Scientist: The target is a DnaJ domain-containing protein from an unclassified Endozoicomonas, possibly just one domain of it: MTHIAQLLERYNRLLIDPNLSDFKIQGIPGRDEFRKKYKKLVLRIHPDKAGKDKEELFKTIFPICEELMEKL

The starting antibody Fv, numbered sequentially along each chain, is: VH: QVQLVESGGGSVQPGRSLRLSCEASGFTFSDYNMHWVRQPPGKGLEWVSSITKDSEYIAYADSVKGRFTISRDNARNSLYLQMNSLRLEDTAFYYCAKLDFLSEDEGDGSFYWGQGTLVTVSS VL: QSVLTQPPSASGTPGQRVTISCSGSSSLIRMSDIYWYQQLPGTAPKLLIYRDDGRQSGVPDRFSGSRSGTSASLAISGLRSEDEADYYCAARDYREPGRAVFGTGTKVTVL

Colleague: All structures and binding changes here are computed predictions, not observations.

Scientist: The first mutant combines heavy E104Q and light G98A. Heavy E104 rests against target K49, while light G98 has no steady contact. Comment on whether the pair favours or disfavours binding.

Colleague: It favours predicted binding and becomes the template, the design we build on. The pose shifts: heavy Q104 meets target L43, light A98 makes a backbone hydrogen bond to target D48, and heavy Y57 hydrogen-bonds to target E55. Heavy E106 loses its salt bridge to target K39. The new seating may explain the gain, but neither mutation can be credited alone.

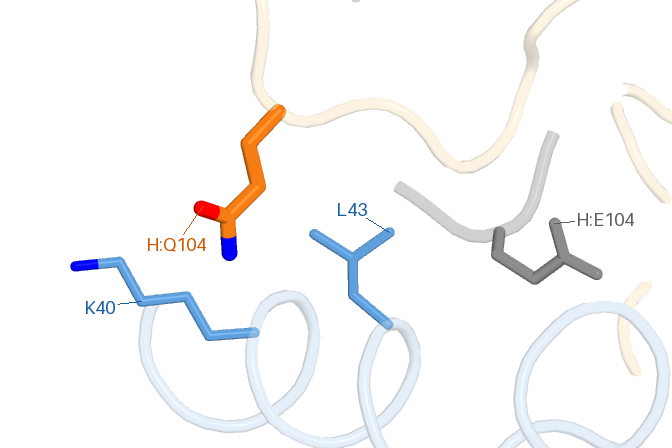
Heavy E104Q near target K40 and L43, with the old binder laid onto the new pose; the old side chain is gray, the new orange and the target's residues blue. The close-ups each come from a single predicted structure, whose polar contacts are dashed; only those that persist from model to model count as bonds in the text.

Scientist: Heavy E56 touches target K52, and light R95 lies against target F62 and salt-bridges to E66. Is heavy E56D with light R95D harmful or helpful?

Colleague: Very harmful, the model suggests. Heavy D56 has no steady contact, and light D95 only grazes target H46. The shorter heavy side chain probably falls short, while the light mutation puts an acid where target E66 had a positive partner.

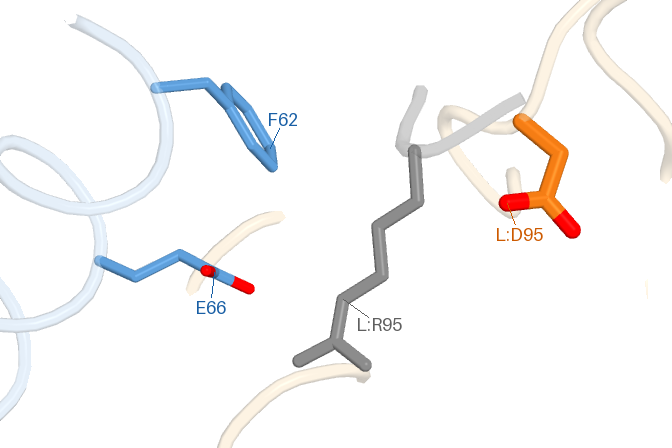
Light R95D with target F62 and E66.

Scientist: Heavy N33 only brushes target D48. Does heavy N33R favour binding or disfavour it?

Colleague: Strongly disfavours it, by prediction. The arginine forms a salt bridge with target D48, but heavy L102 loses that residue and heavy Q104 loses target L43. Its bulk may displace neighbours worth more than the new charge pair.

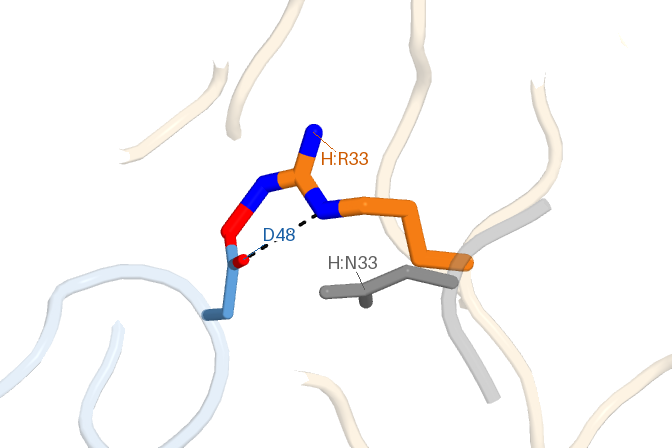
Heavy N33R with target D48.

Scientist: Heavy L102 sits against target L43, D48 and K49. How does heavy L102S affect binding?

Colleague: It greatly weakens predicted binding. Serine hardly reaches target L43, the pose moves, and heavy Y57 loses its hydrogen bond to target E55. Leucine's nonpolar bulk probably helps seat the heavy chain.

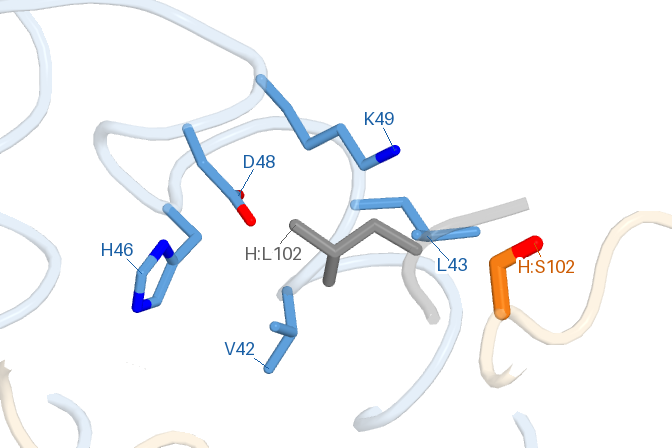
Heavy L102S with target L43, D48 and K49.

Scientist: Light Y94 covers target V42, H46 and F62, with a backbone hydrogen bond to H46. Is light Y94R harmful or helpful?

Colleague: Very harmful in the prediction, which no longer places the binder reliably. There are no trustworthy contacts to read, but a charge would plausibly suit this largely nonpolar patch poorly.

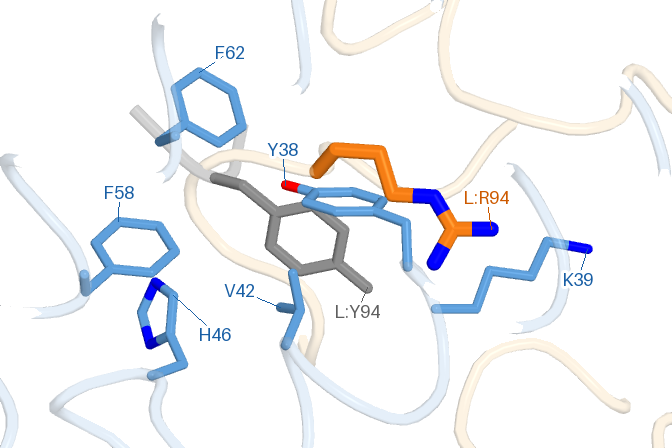
Light Y94R with target Y38, V42, H46 and F62.

Scientist: Light R30 touches target M69, makes a backbone hydrogen bond to R35 and lies near the like-charged target R31. Light M31 nestles among target Y38, F62, C65, E66 and M69. Do light R30K and M31R together favour binding or disfavour it?

Colleague: Heavily disfavour it, as modelled, and the pose becomes uncertain. I suspect the cost of burying arginine in methionine's mostly hydrophobic pocket, though the mutations aren't separated.

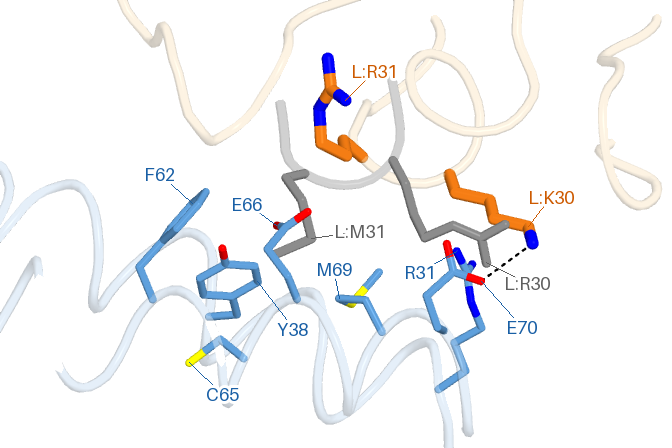
Light R30K and M31R with target R31, Y38, F62 and M69.

Scientist: Light R92 salt-bridges to target D48. Comment on what light R92K does to binding.

Colleague: It improves predicted binding, so this is the new template. Lysine keeps the bridge, light S27 regains a hydrogen bond to target E66 that the starting design had, and light Y94 reaches target Y38. The slimmer charged tip may let the neighbouring residues settle better.

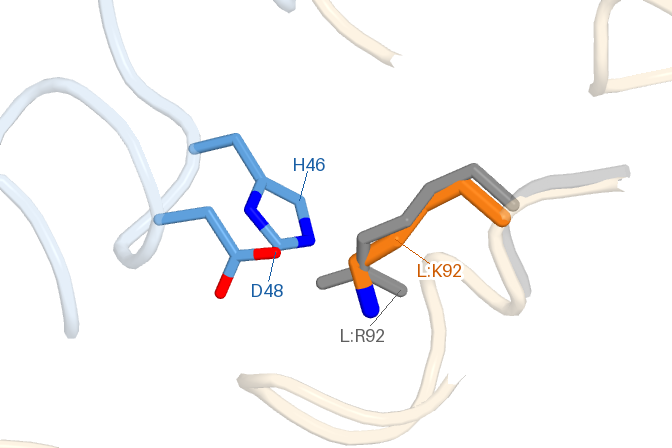
Light R92K with target H46 and D48.

Scientist: Light P97 leans on target P47. Is light P97R helpful or harmful?

Colleague: Harmful, the computation suggests. Arginine adds a hydrogen bond to target P47's backbone and a salt bridge to D48. However, heavy T52 loses target D48, and heavy Y57 loses target P47 and G51. The long side chain seems to crowd out the heavy chain.

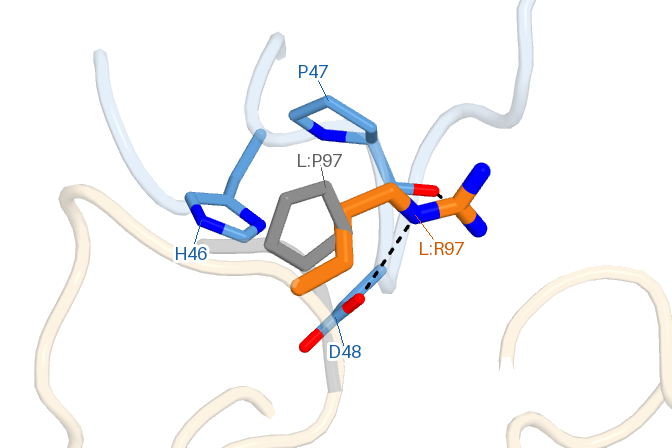
Light P97R with target P47 and D48.

Scientist: Light S27 hydrogen-bonds to target E66, and light S32 has a backbone hydrogen bond to target R35. Do light S27L and S32R together favour binding or disfavour it?

Colleague: They are predicted to disfavour it sharply, and no dependable pose emerges. Leucine cannot replace serine's hydroxyl, and arginine would bring positive charge near target R35. Either could be responsible.

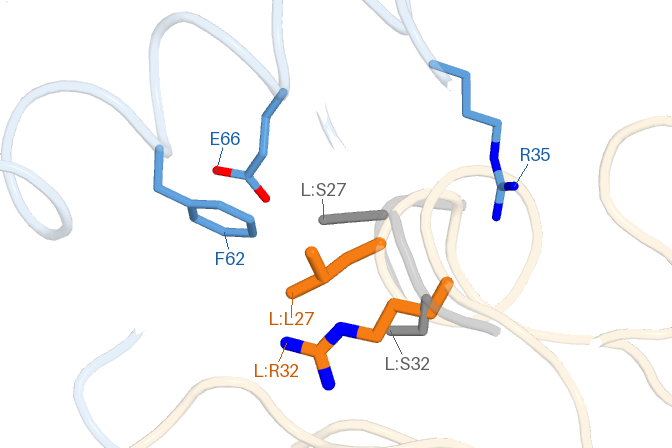
Light S27L and S32R with target R35, F62 and E66, the mutant laid onto the earlier design's pose.

Scientist: Heavy Y57 lies along target P47, G51 and E55, hydrogen-bonding to E55. Comment on whether heavy Y57W favours binding.

Colleague: It strongly disfavours modelled binding. Tryptophan keeps only target P47, and light P97 loses its contact there. The site probably suits tyrosine's smaller ring, with a hydroxyl placed for target E55.

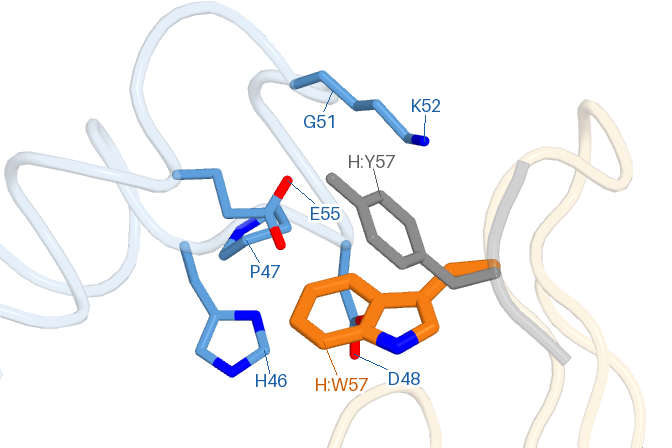
Heavy Y57W with target P47, G51 and E55.

Scientist: Light I29 skims target R35, and light Y94 now contacts target Y38, V42, H46 and F62. Is light I29M with Y94L harmful or helpful?

Colleague: Helpful, according to the model, and both join the template. Light M29 still only skims target R35. Light L94 gives up target Y38 but keeps the rest, including the backbone bond. Heavy N33, K53 and E56 gain hydrogen bonds to the backbone of target D48, K49 and K52, respectively. A compact leucine may let the heavy chain close in, though the methionine could contribute.

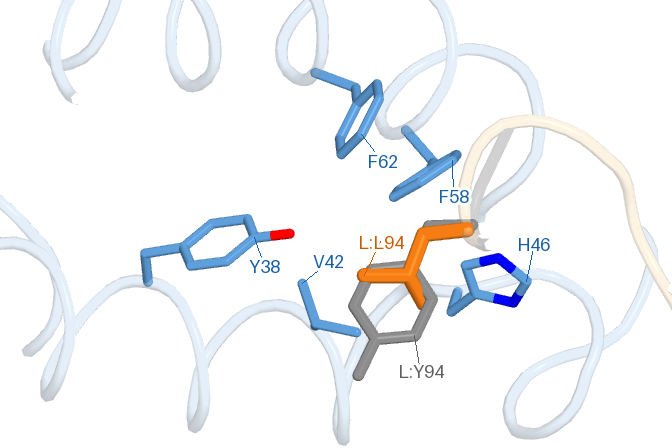
Light Y94L with target Y38, V42, H46 and F62.

Scientist: Light L94 holds that patch, and light A98 has its backbone bond to target D48. Does light L94Y with A98S favour binding or disfavour it?

Colleague: Disfavours it by a wide predicted margin. Tyrosine covers the same patch, but both positions lose their backbone bonds, as do heavy K53 and E56. That fits leucine allowing a closer approach, although the serine may share the blame.

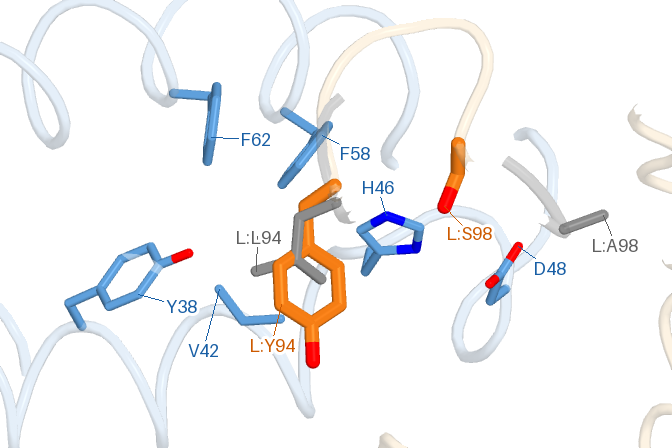
Light L94Y and A98S with target V42, H46, D48 and F62.

Scientist: Light R30 rests on target M69 and E70 and keeps its backbone bond to R35. Comment on whether light R30H favours or disfavours binding.

Colleague: It does neither in the model, so the template keeps arginine. Histidine preserves those contacts and adds a hydrogen bond to target R31, without evident benefit. The exact side chain may matter little here.

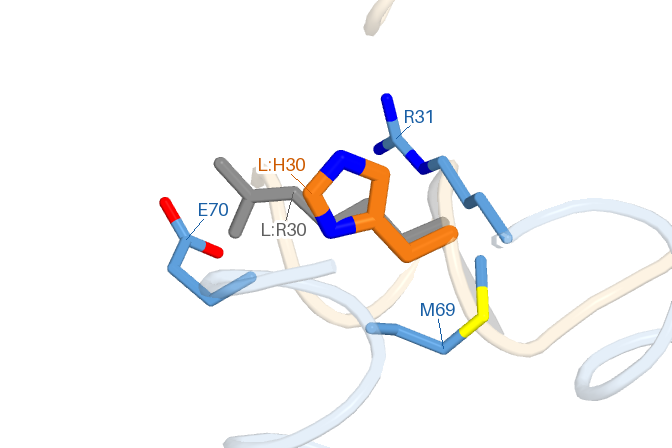
Light R30H with target R31, M69 and E70.

Scientist: Heavy Y57 spans target P47, G51, K52 and E55, while light S27 bonds to target E66. Is heavy Y57D with light S27V harmful or helpful?

Colleague: Predicted to be harmful. Heavy D57 salt-bridges to target K52 and light V27 touches target F62, but the hydrogen bonds to target E55 and E66 disappear. The new contacts apparently cannot replace the ring and hydroxyls.

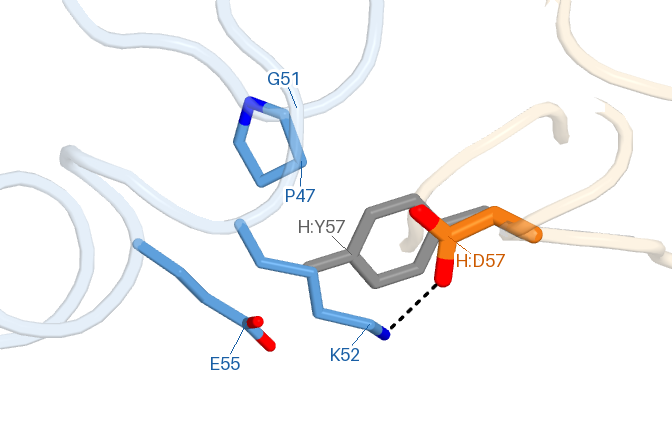
Heavy Y57D with target P47, G51, K52 and E55.

Scientist: Light L94 contacts target V42, H46 and F62, and light R95 contacts target F62 and E66. Do light L94F and R95W together favour binding or disfavour it?

Colleague: Greatly disfavour it, by the model's estimate. Phenylalanine retains only target V42, while tryptophan keeps target F62 but forfeits the E66 salt bridge. Adjacent rings may be too bulky, and the lost charge probably matters too.

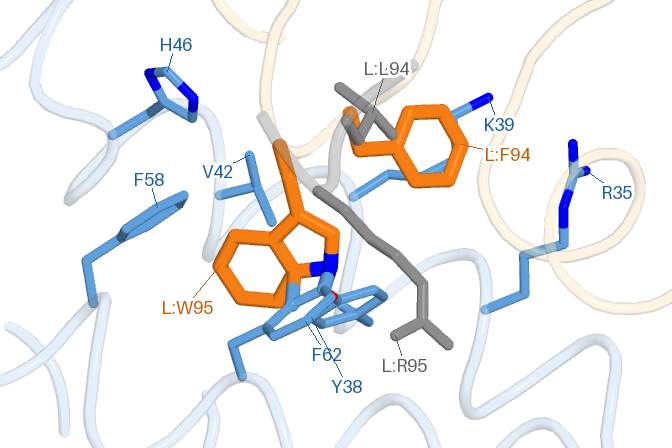
Light L94F and R95W with target V42, H46 and F62, the old binder laid onto the new pose.

Scientist: Heavy T52 touches target D48, and light S32 has its backbone bond to target R35. Comment on the effect of heavy T52R with light S32Q.

Colleague: It lowers predicted binding a great deal. Light Q32 keeps the bond. Heavy R52 hydrogen-bonds to target P47's backbone, but heavy Y57 loses target P47 and G51. New salt bridges to target K49 and K52 don't rescue it. Crowding by arginine again seems likely, though glutamine isn't cleared.

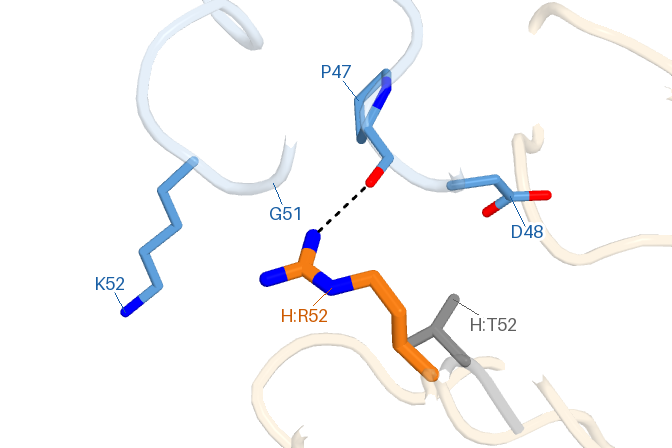
Heavy T52R with target P47, D48 and G51.

Scientist: Heavy S103 scarcely meets target L43, and light R30 contacts target R35, M69 and E70. Is heavy S103T with light R30L harmful or helpful?

Colleague: Neither, the prediction suggests, so the template stands. Threonine remains peripheral, and leucine keeps arginine's contacts, backbone bond included. Light position 30 again looks tolerant.

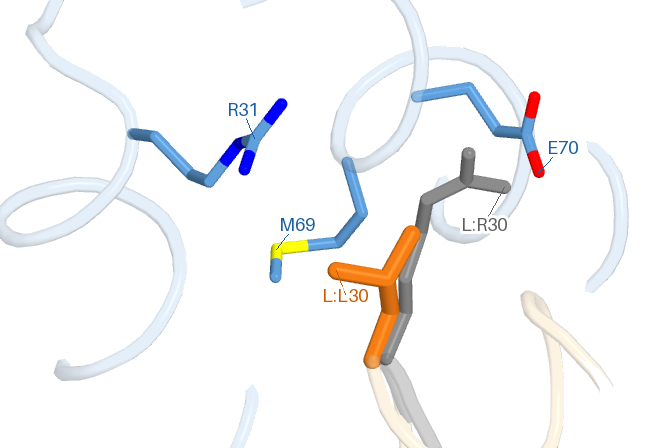
Light R30L with target R31, M69 and E70.

Scientist: Which design is best overall?

Colleague: The template carrying heavy E104Q and light I29M, R92K, Y94L and G98A. Its predicted binding is far better than the start's, with a confidently modelled interface: VH: QVQLVESGGGSVQPGRSLRLSCEASGFTFSDYNMHWVRQPPGKGLEWVSSITKDSEYIAYADSVKGRFTISRDNARNSLYLQMNSLRLEDTAFYYCAKLDFLSQDEGDGSFYWGQGTLVTVSS VL: QSVLTQPPSASGTPGQRVTISCSGSSSLMRMSDIYWYQQLPGTAPKLLIYRDDGRQSGVPDRFSGSRSGTSASLAISGLRSEDEADYYCAAKDLREPARAVFGTGTKVTVL

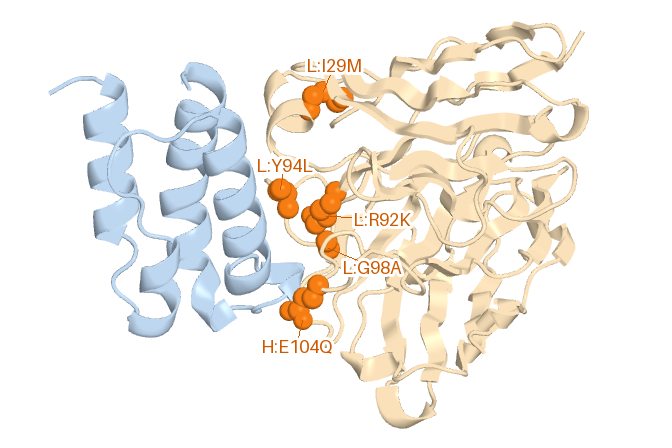
The final complex, with the target pale blue, the binder pale orange and side chains that differ from the start as orange spheres.

Scientist: What does this target want from a binder?

Colleague: The predictions favour well-fitted nonpolar side chains: methionine at light 31 among target Y38, F62, C65 and M69, leucine at light 94 against target V42, H46 and F62, and leucine at heavy 102 against target L43. Heavy 57 suits tyrosine, whose ring lies on target P47 and whose hydroxyl can reach E55.

Around these, they favour lysine at light 92 for target D48, and arginine at light 95 and serine at light 27 for target E66. Backbone hydrogen bonds involving target H46, D48, K49 and K52 accompany the best fit, with alanine at light 98 supplying one. Light 30 is forgiving.

They disfavour charge in the nonpolar patches, shrinking heavy L102, larger rings at heavy 57, and extra arginines around target P47 and D48, where new polar contacts repeatedly come at the expense of existing packing.